# Substitutions in a nanobody against a Fulvivirga DUF892 family protein

The target was a DUF892 family protein from Fulvivirga: MEDITTIKELLAYFLRLIYVTEKELSETLPKIKDELTAPDLKEFFGTESEGKQKQQMRFEMLLRLLNEDPSSTSSNDIVKYLVSTQRKLKEKHGSSDTADHIIVTLYYALINYTINIHEEAIKCSTSLGYDIITRMLKRSIQKEGKLTEKLRILEKSHALPESDAALY

The starting nanobody, numbered sequentially along its chain, was: QVQLQESGGGLVQAGGSLRLSCAGSGRTSGFAVMAWFRQAPGKEREFVSSIFSDWPIIVYRDSVKGRFTIARDNAANAVYLQMNSLKPEDTAVYYCAAIDDEYGNAYWGQGTQVTVSS

Predicted structure:
């Protein structure tokens, strides 16, 4: 991990974290979509994959314009956990309502994680007076907030079964 | 329909100077960031310098600091790169880039050749 001693360095750290998260999600969400059973979930994750690709390109350009290396080797362990969980569920259960629910729950947690990182980046850019960067981040966090709202509706539609038989 | 057009490239001897210009045209409310990148034959396109509109954030690649100066004219939607003490390793196609203020879309020019002879 690089030495972080200034607010400018802290901003760069959060921007890289956003970038790697968007990049890994753009690669991961199509695979998750293919394994889901519910058509509304497939549509949601398909649309999100395209949005994440666009966000990846925006944050890549922003980092380059700040003379920061977007190819920093940090990966997002939470995205890796989502991927490994999806793989295990496929191996054990195939496609099922329970597997769908678990994936939606984990993705909801990832969205909230991403919102928190955006908020910290906004604090940094605001403190630095970087109004353009602050506006770009606010647009990005608005998209994440809309995702949270959509996903809460989808979560209700795919609620956990109330009986032990559904856990098989 | 935003277009960026570079000018000012050419052939110069080592130690010489060039001034690049880039002007934006078409429908735009302005650019949040304007920048220069360059690409030498057989190499990846690399960042040279950027300048942000609202706060004077100016960024330089380390290898050009002290030799290159970026400036912008917001009223003209234009960016300039004054390149002094040029070296043969500065030889590249120089690209103008910009991010629009309204939607955050990125735009690229077609490039202008800079050749620095020994």
């Amino acid at each position: 991990m690089e030495d972080i001693t200034t607010i400018k360095e802290l901003l760069a750290y959060f921007l890289r974290l956003i970038y790697v998260t968007e990049k890994e999600l753009s690669e991961t969400l199509p695979k998750i979509k293919d394994e889901l059973t519910a058509p509304d979930l497939k549509e949601f994750f398909g649309t999100e994959s395209e949005g994440k690709q666009k966000q990846q390109m925006r944050f890549e350009m922003l980092l380059r314009l700040l003379n920061e290396d977007p190819s920093s080797t940090s990966s997002n362990d939470i995205v890796k956990y989502l991927v490994s969980t999806q793989r295990k569920l496929k191996e054990k259960h195939g496609s099922s309502d329970t597997a769908d629910h678990i994936i939606v729950t984990l993705y909801y947690a990832l969205i909230n994680y991403t919102i928190n990182i955006h908020e910290e980046a906004i604090k940094c850019s605001t403190s630095l007076g970087y109004d353009i960067i602050t506006r770009m981040l606010k647009r990005s966090i608005q998209k994440e907030g809309k995702l949270t709202e959509k996903l809460r509706i989808l979560e209700k539609s795919h609620a956990l079964p109330e009986s032990d038989a559904a856990l098989y | 329909q935003v277009q960026l057009q570079e000018s000012g490239g050419g052939l110069v001897q080592a130690g010489g100077s060039l001034r690049l210009s880039c002007a934006g045209s078409g429908r735009t409310s302005g650019f949040a960031v304007m920048a220069w990148f360059r690409q030498a034959p057989g190499k990846e396109r690399e960042f040279v310098s950027s300048i942000f509109s609202d706060w004077p954030i100016i960024v330089y690649r380390d290898s050009v600091k002290g030799r290159f100066t970026i400036a912008r004219d917001n009223a003209a939607n234009a960016v300039y790169l004054q390149m002094n003490s040029l070296k043969p390793e500065d030889t590249a196609v120089y690209y103008c880039a910009a991010i629009d203020d309204e939607y955050g879309n990125a735009y690229w020019g077609q490039g202008t050749q800079v050749t620095v002879s020994s």

All structures and binding changes described here were computed rather than measured, and reflect how a predictive model rated each mutant's interface.

1. The mutant carrying D101->W and A106->I, both in CDR3, was predicted to bind far worse than the starting design. D101 had formed a salt bridge with target R135 and a backbone hydrogen bond to target R139, while A106 only grazed target M61. The mutant could not be placed reliably. Lost charge pairing or added bulk may have been responsible, but the substitutions could not be separated.

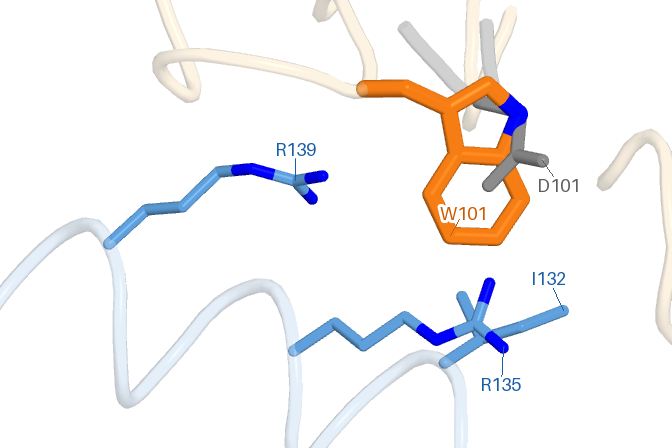
D101->W, with the old side chain in gray, the new one in orange, and target I132, R135 and R139 in blue. Dashes in these pictures mark polar contacts in a single prediction; the text follows the consensus of the predictions, so the two can differ.

2. Combining I99->E and D101->S in CDR3 had a strongly negative predicted effect. I99 had rested against target M61 and L65, so glutamate probably brought a charge onto a hydrophobic helix face, while serine could not keep the salt bridge to target R135. No dependable binding mode emerged to show which mattered more.

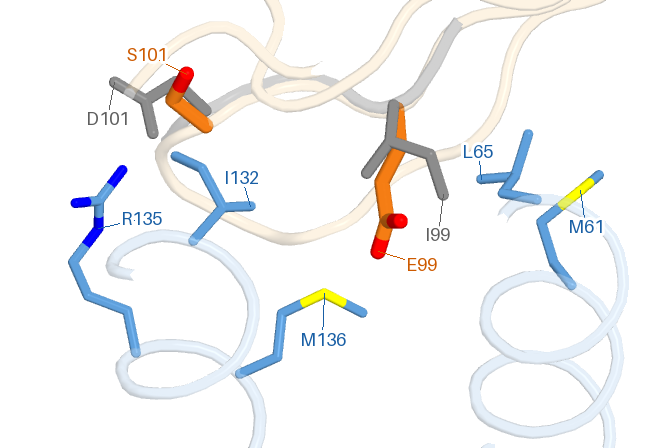
I99->E and D101->S overlaid on the parent's pose, with target M61, L65 and R135.

3. With E102->W in CDR3, the nanobody was predicted to bind better, and this mutant became the parent sequence. The glutamate had offered only a backbone hydrogen bond to target R139. Tryptophan instead lay against target L62, L65 and M136, and binder F52 gained a contact with target L65. Covering these nonpolar helical residues with a large ring plausibly explained the gain.

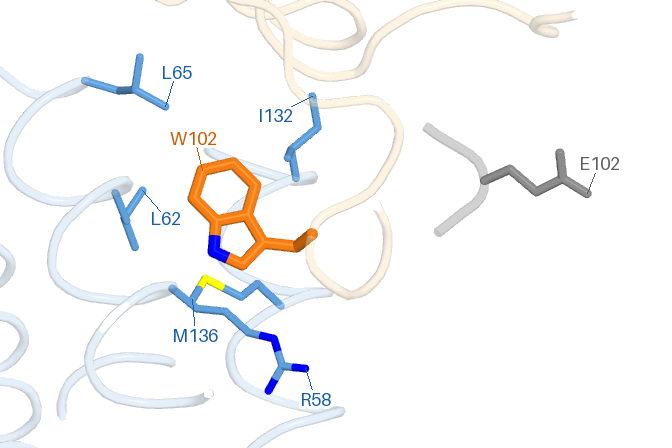
E102->W, with the earlier binder overlaid on the new pose, beside target L62, L65 and M136.

4. The CDR2 pair W55->N and I57->A underperformed the parent sequence by a wide margin in silico. W55 had brushed target loop residues G129 and Y130, whereas asparagine found no lasting partner. A57 still touched target Y130, but binder A32, F52 and Y60 lost contacts with target I132, L65 and N67, respectively. Shrinking both side chains may have loosened the surrounding interface.

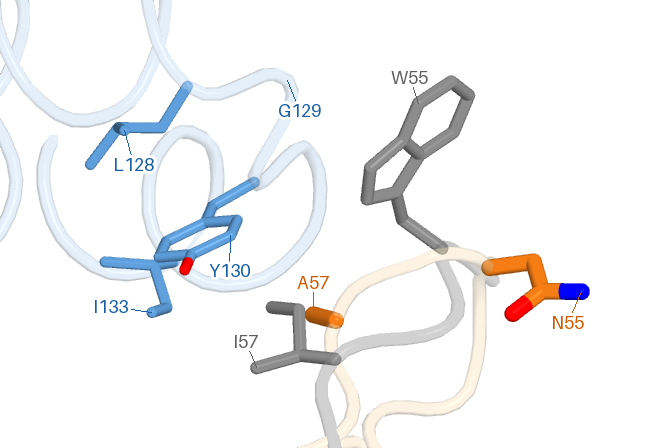
W55->N and I57->A near target G129, Y130 and I133.

5. S53->K in CDR2 made predicted binding far worse. The serine had made only glancing contact with target I132, yet the mutant had no credible docked position. A long, charged lysine may have been hard to accommodate beside that hydrophobic residue, or may have disturbed the CDR2 loop.

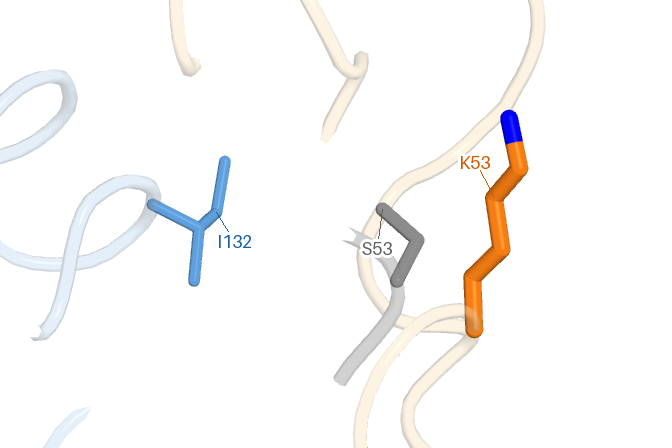
S53->K beside target I132.

6. For S50->T, also in CDR2, the predicted effect was strongly negative. S50 had sat against target L65 and hydrogen-bonded to its backbone. Threonine kept a hydroxyl, but its extra methyl group may have crowded the site or turned that hydroxyl away. The modelled complex was too uncertain to confirm either idea.

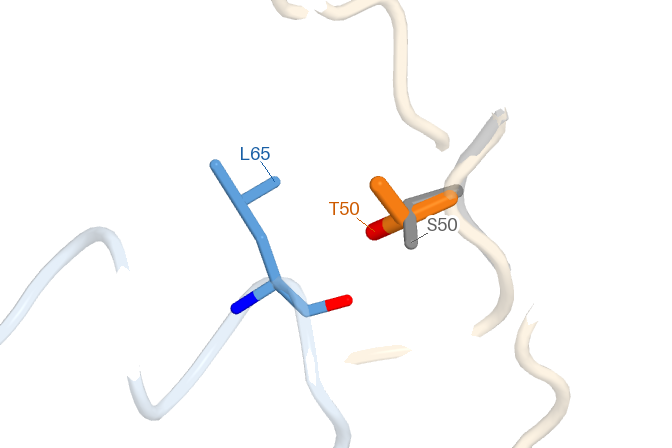
S50->T overlaid on the parent's pose, with target L65.

7. A35->L in CDR1 together with D54->T in CDR2 underperformed heavily in silico. A35 had scarcely reached target L65, while D54 had leaned on target I132 and formed a salt bridge with R135. Threonine removed the charge, and leucine may have needed more room than was available. Without a trustworthy complex, neither could be singled out.

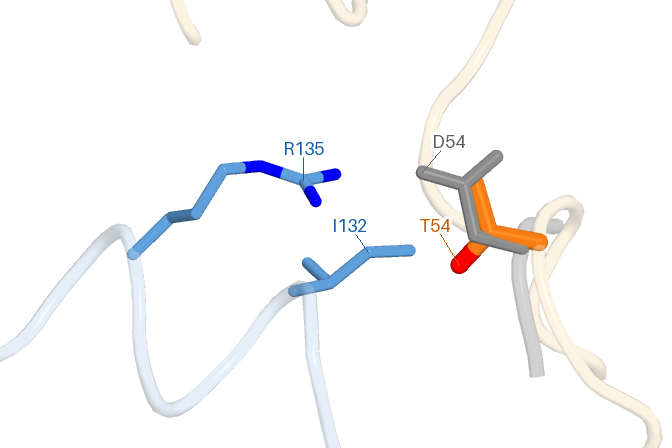
D54->T overlaid on the parent's pose, with target I132 and R135.

8. The mutant with D54->Y and Y103->F was predicted to bind much worse. In CDR3, Y103 had contacted target R58, M136 and R139 and hydrogen-bonded to the backbone of target M136 and S140. Phenylalanine lacked the hydroxyl for those bonds, and Y54 lacked the charge to pair with target R135. Either loss might explain why the nanobody no longer docked convincingly.

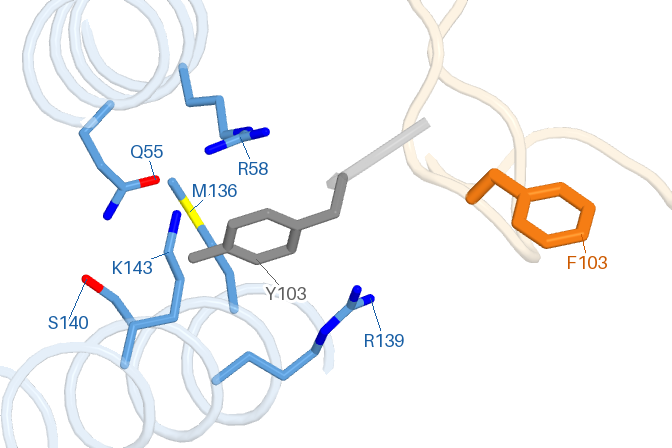
Y103->F overlaid on the parent's pose, with target R58, M136, R139 and S140.

9. On its own, F52->I in CDR2 had a large negative predicted effect. The phenyl ring had nestled among target L65, L66 and I133, and without it the binding mode was unresolved. Because isoleucine is also hydrophobic, the result suggested that this patch needed the reach or flat shape of a ring.

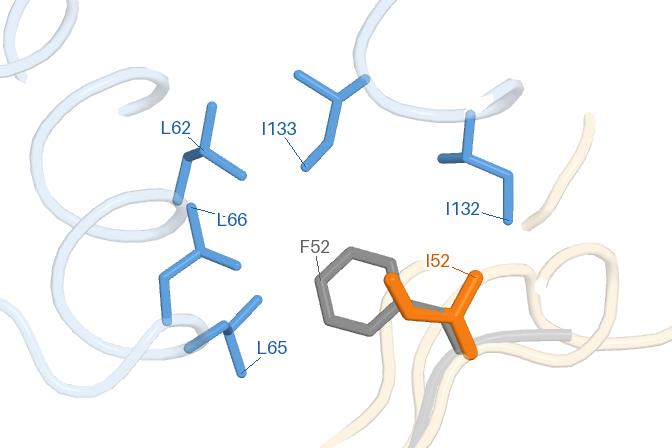
F52->I overlaid on the parent's pose, with target L65, L66 and I133.

10. F52->V with D54->Y was predicted to bind far worse. The pair removed both the ring against target L65, L66 and I133 and the salt bridge to target R135, leaving no reliable placement. This fitted the behaviour of isoleucine at position 52, although valine's own share was unknown.

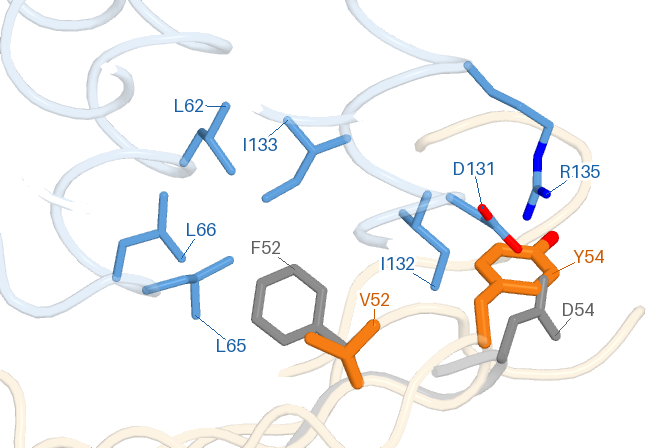
F52->V and D54->Y overlaid on the parent's pose, with target L65, L66, I133 and R135.

11. F52->W with D101->Y outperformed the parent sequence in silico, and both were carried forward alongside W102. W52 kept the contacts with target L65, L66 and I133 and added L62 and I132, spanning both helical segments. D101, by then paired with target R139, gave way to a tyrosine that lay against target R135 and made a backbone hydrogen bond to it. Fuller coverage of the hydrophobic patch was an attractive explanation, but neither substitution was tested alone.

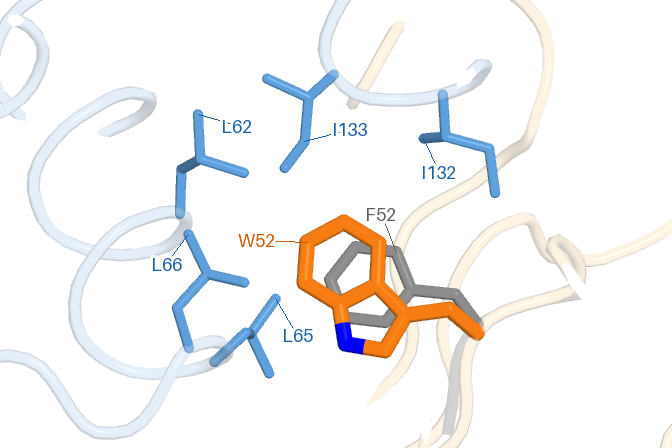
F52->W among target L62, L65, L66, I132 and I133.

12. V33->I in CDR1 and G104->D in CDR3 left predicted binding about the same, and neither was kept. I33 retained the contact with target L65 and also reached I132. Where glycine had only skimmed target R58, D104 formed salt bridges with target R58 and R139. The extra contacts did not explain the flat result, though the cost of desolvating charges or restricting a flexible loop might have offset them.

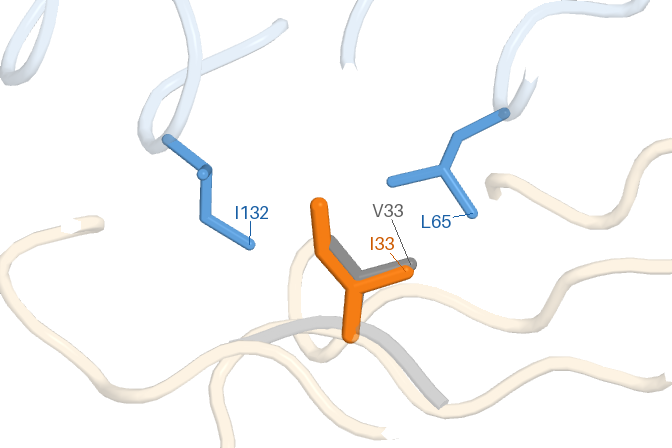
V33->I beside target L65 and I132.

13. The predicted effect of I57->V plus W102->F was strongly negative. The shorter valine lost steady contact with target Y130. In this parent sequence, W102 made backbone hydrogen bonds to target R135 and R139 in place of its earlier hydrophobic contacts; phenylalanine kept the bond to R139 but merely rested against R135. Both substitutions reduced size, and either could have impaired the fit.

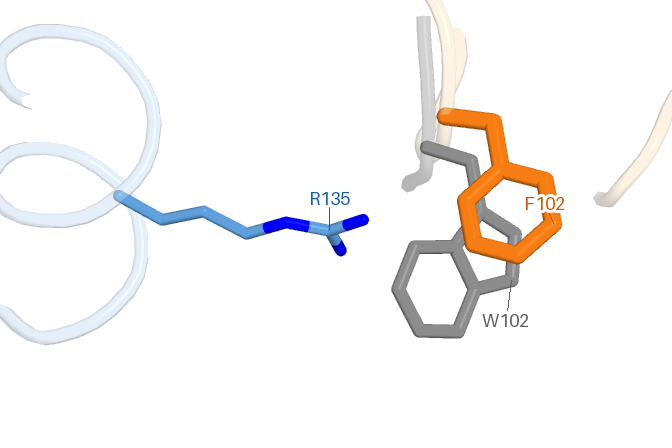
W102->F beside target R135.

14. D54->Y combined with Y101->N greatly underperformed in silico. D54 had by now settled against target Y130, D131 and I132, hydrogen-bonding to the backbone of the latter two. Y54 held none of these contacts, and N101 hardly reached target R135. The nanobody shifted: framework W108 picked up target M57, while framework F37 lost target R64 and L65, and framework F47 lost L65. The two loop positions may therefore have helped hold the framework in register.

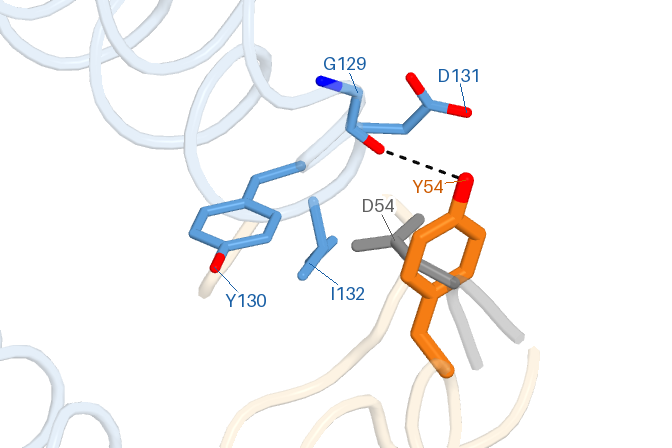
D54->Y near target G129, Y130, D131 and I132.

15. With S50->W and I57->W in CDR2, the mutant was predicted to bind much worse. S50 had hydrogen-bonded to the backbone of target L65, and I57 had contacted target Y130. No convincing complex was obtained. Crowding at position 50 would fit the earlier threonine result, though W57 may also have contributed.

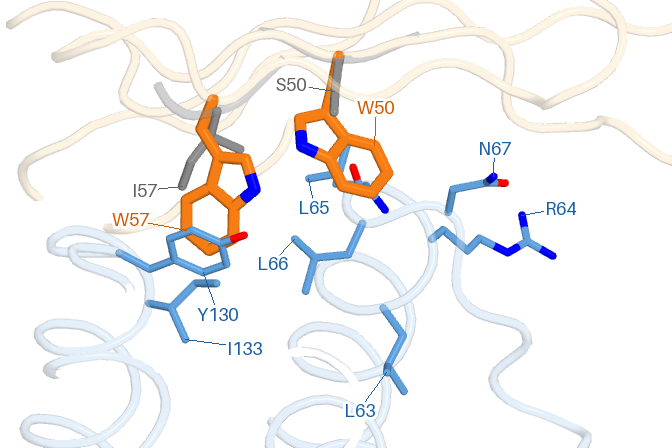
S50->W and I57->W overlaid on the parent's pose, with target L65, L66 and Y130.

16. V59->L in CDR2 and Y103->D in CDR3 together had a large negative predicted effect. V59 had touched target L66 and N67, but leucine kept only L66. Y103, by then just brushing target R58 and R139, became an aspartate that engaged neither despite its complementary charge. Binder F37 also lost target M61, and binder D54 let go of target D131, suggesting a disturbance beyond the substituted sites.

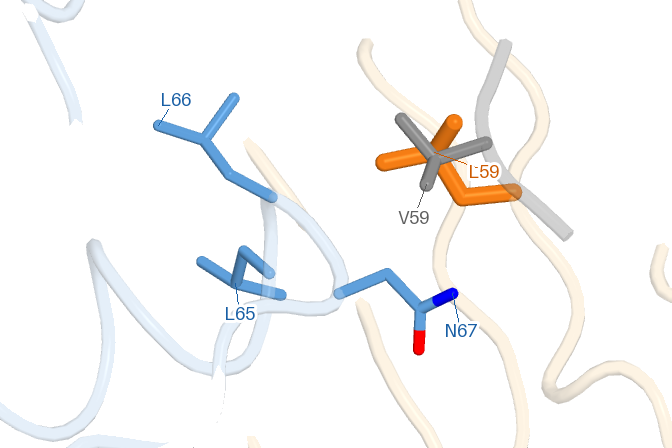
V59->L beside target L65, L66 and N67.

17. The single substitution D54->N was predicted to bind worse. It removed a like charge near target D131, and asparagine still contacted target Y130 and D131. However, the hydrogen bonds to the backbone of target D131 and I132 gave way to one with G129, and the packing against target I132 disappeared. The carboxylate's hold on the backbone apparently outweighed any repulsion.

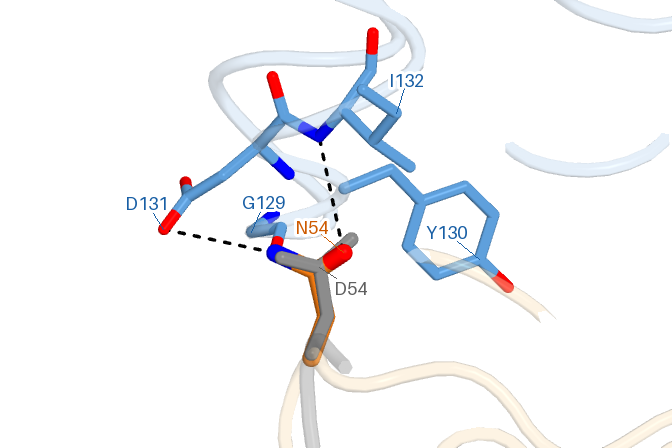
D54->N near target G129, Y130, D131 and I132.

The best design was mutant 11, carrying F52->W, D101->Y and E102->W. It was predicted to bind better than the starting nanobody, with moderate confidence in its modelled interface. Its sequence was: QVQLQESGGGLVQAGGSLRLSCAGSGRTSGFAVMAWFRQAPGKEREFVSSIWSDWPIIVYRDSVKGRFTIARDNAANAVYLQMNSLKPEDTAVYYCAAIDYWYGNAYWGQGTQVTVSS

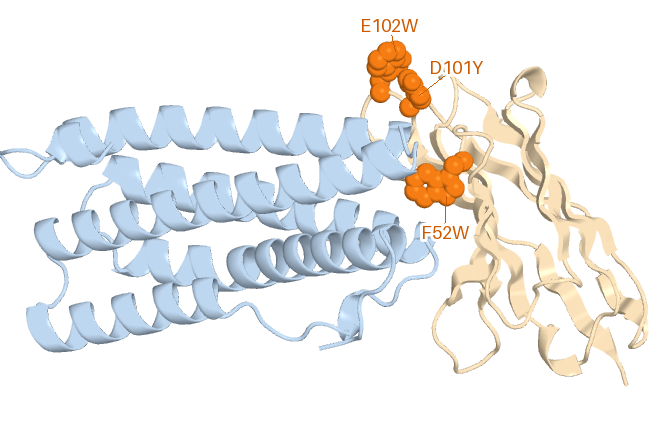
The final complex, with the target in pale blue, the binder in pale orange and the side chains that differ from the start as orange spheres.

Overall, the predictions favored a binder that covered the target's hydrophobic helical surface at M61, L62, L65, L66, I132 and I133. A large aromatic at binder position 52 sat centrally, supported by nonpolar V33, I99 and framework F37, F47 and W108. Tryptophan at 102 was the only substitution shown to help by itself, while W52 and Y101 were favored as a pair. Around this core, the predictions preferred a small serine at binder position 50 and an aspartate at 54, both bonding to target backbone. Binder I57 and V59 also seemed worth keeping, though they were changed only in pairs.

The changes to avoid, on these predictions, were smaller branched side chains at binder position 52, extra bulk at 50, lysine at 53 and replacement of D54. Paired substitutions argued less directly against a charge at 99 and against altering Y103. Adding salt bridges to the target's arginines, tested alongside V33->I, brought no predicted gain.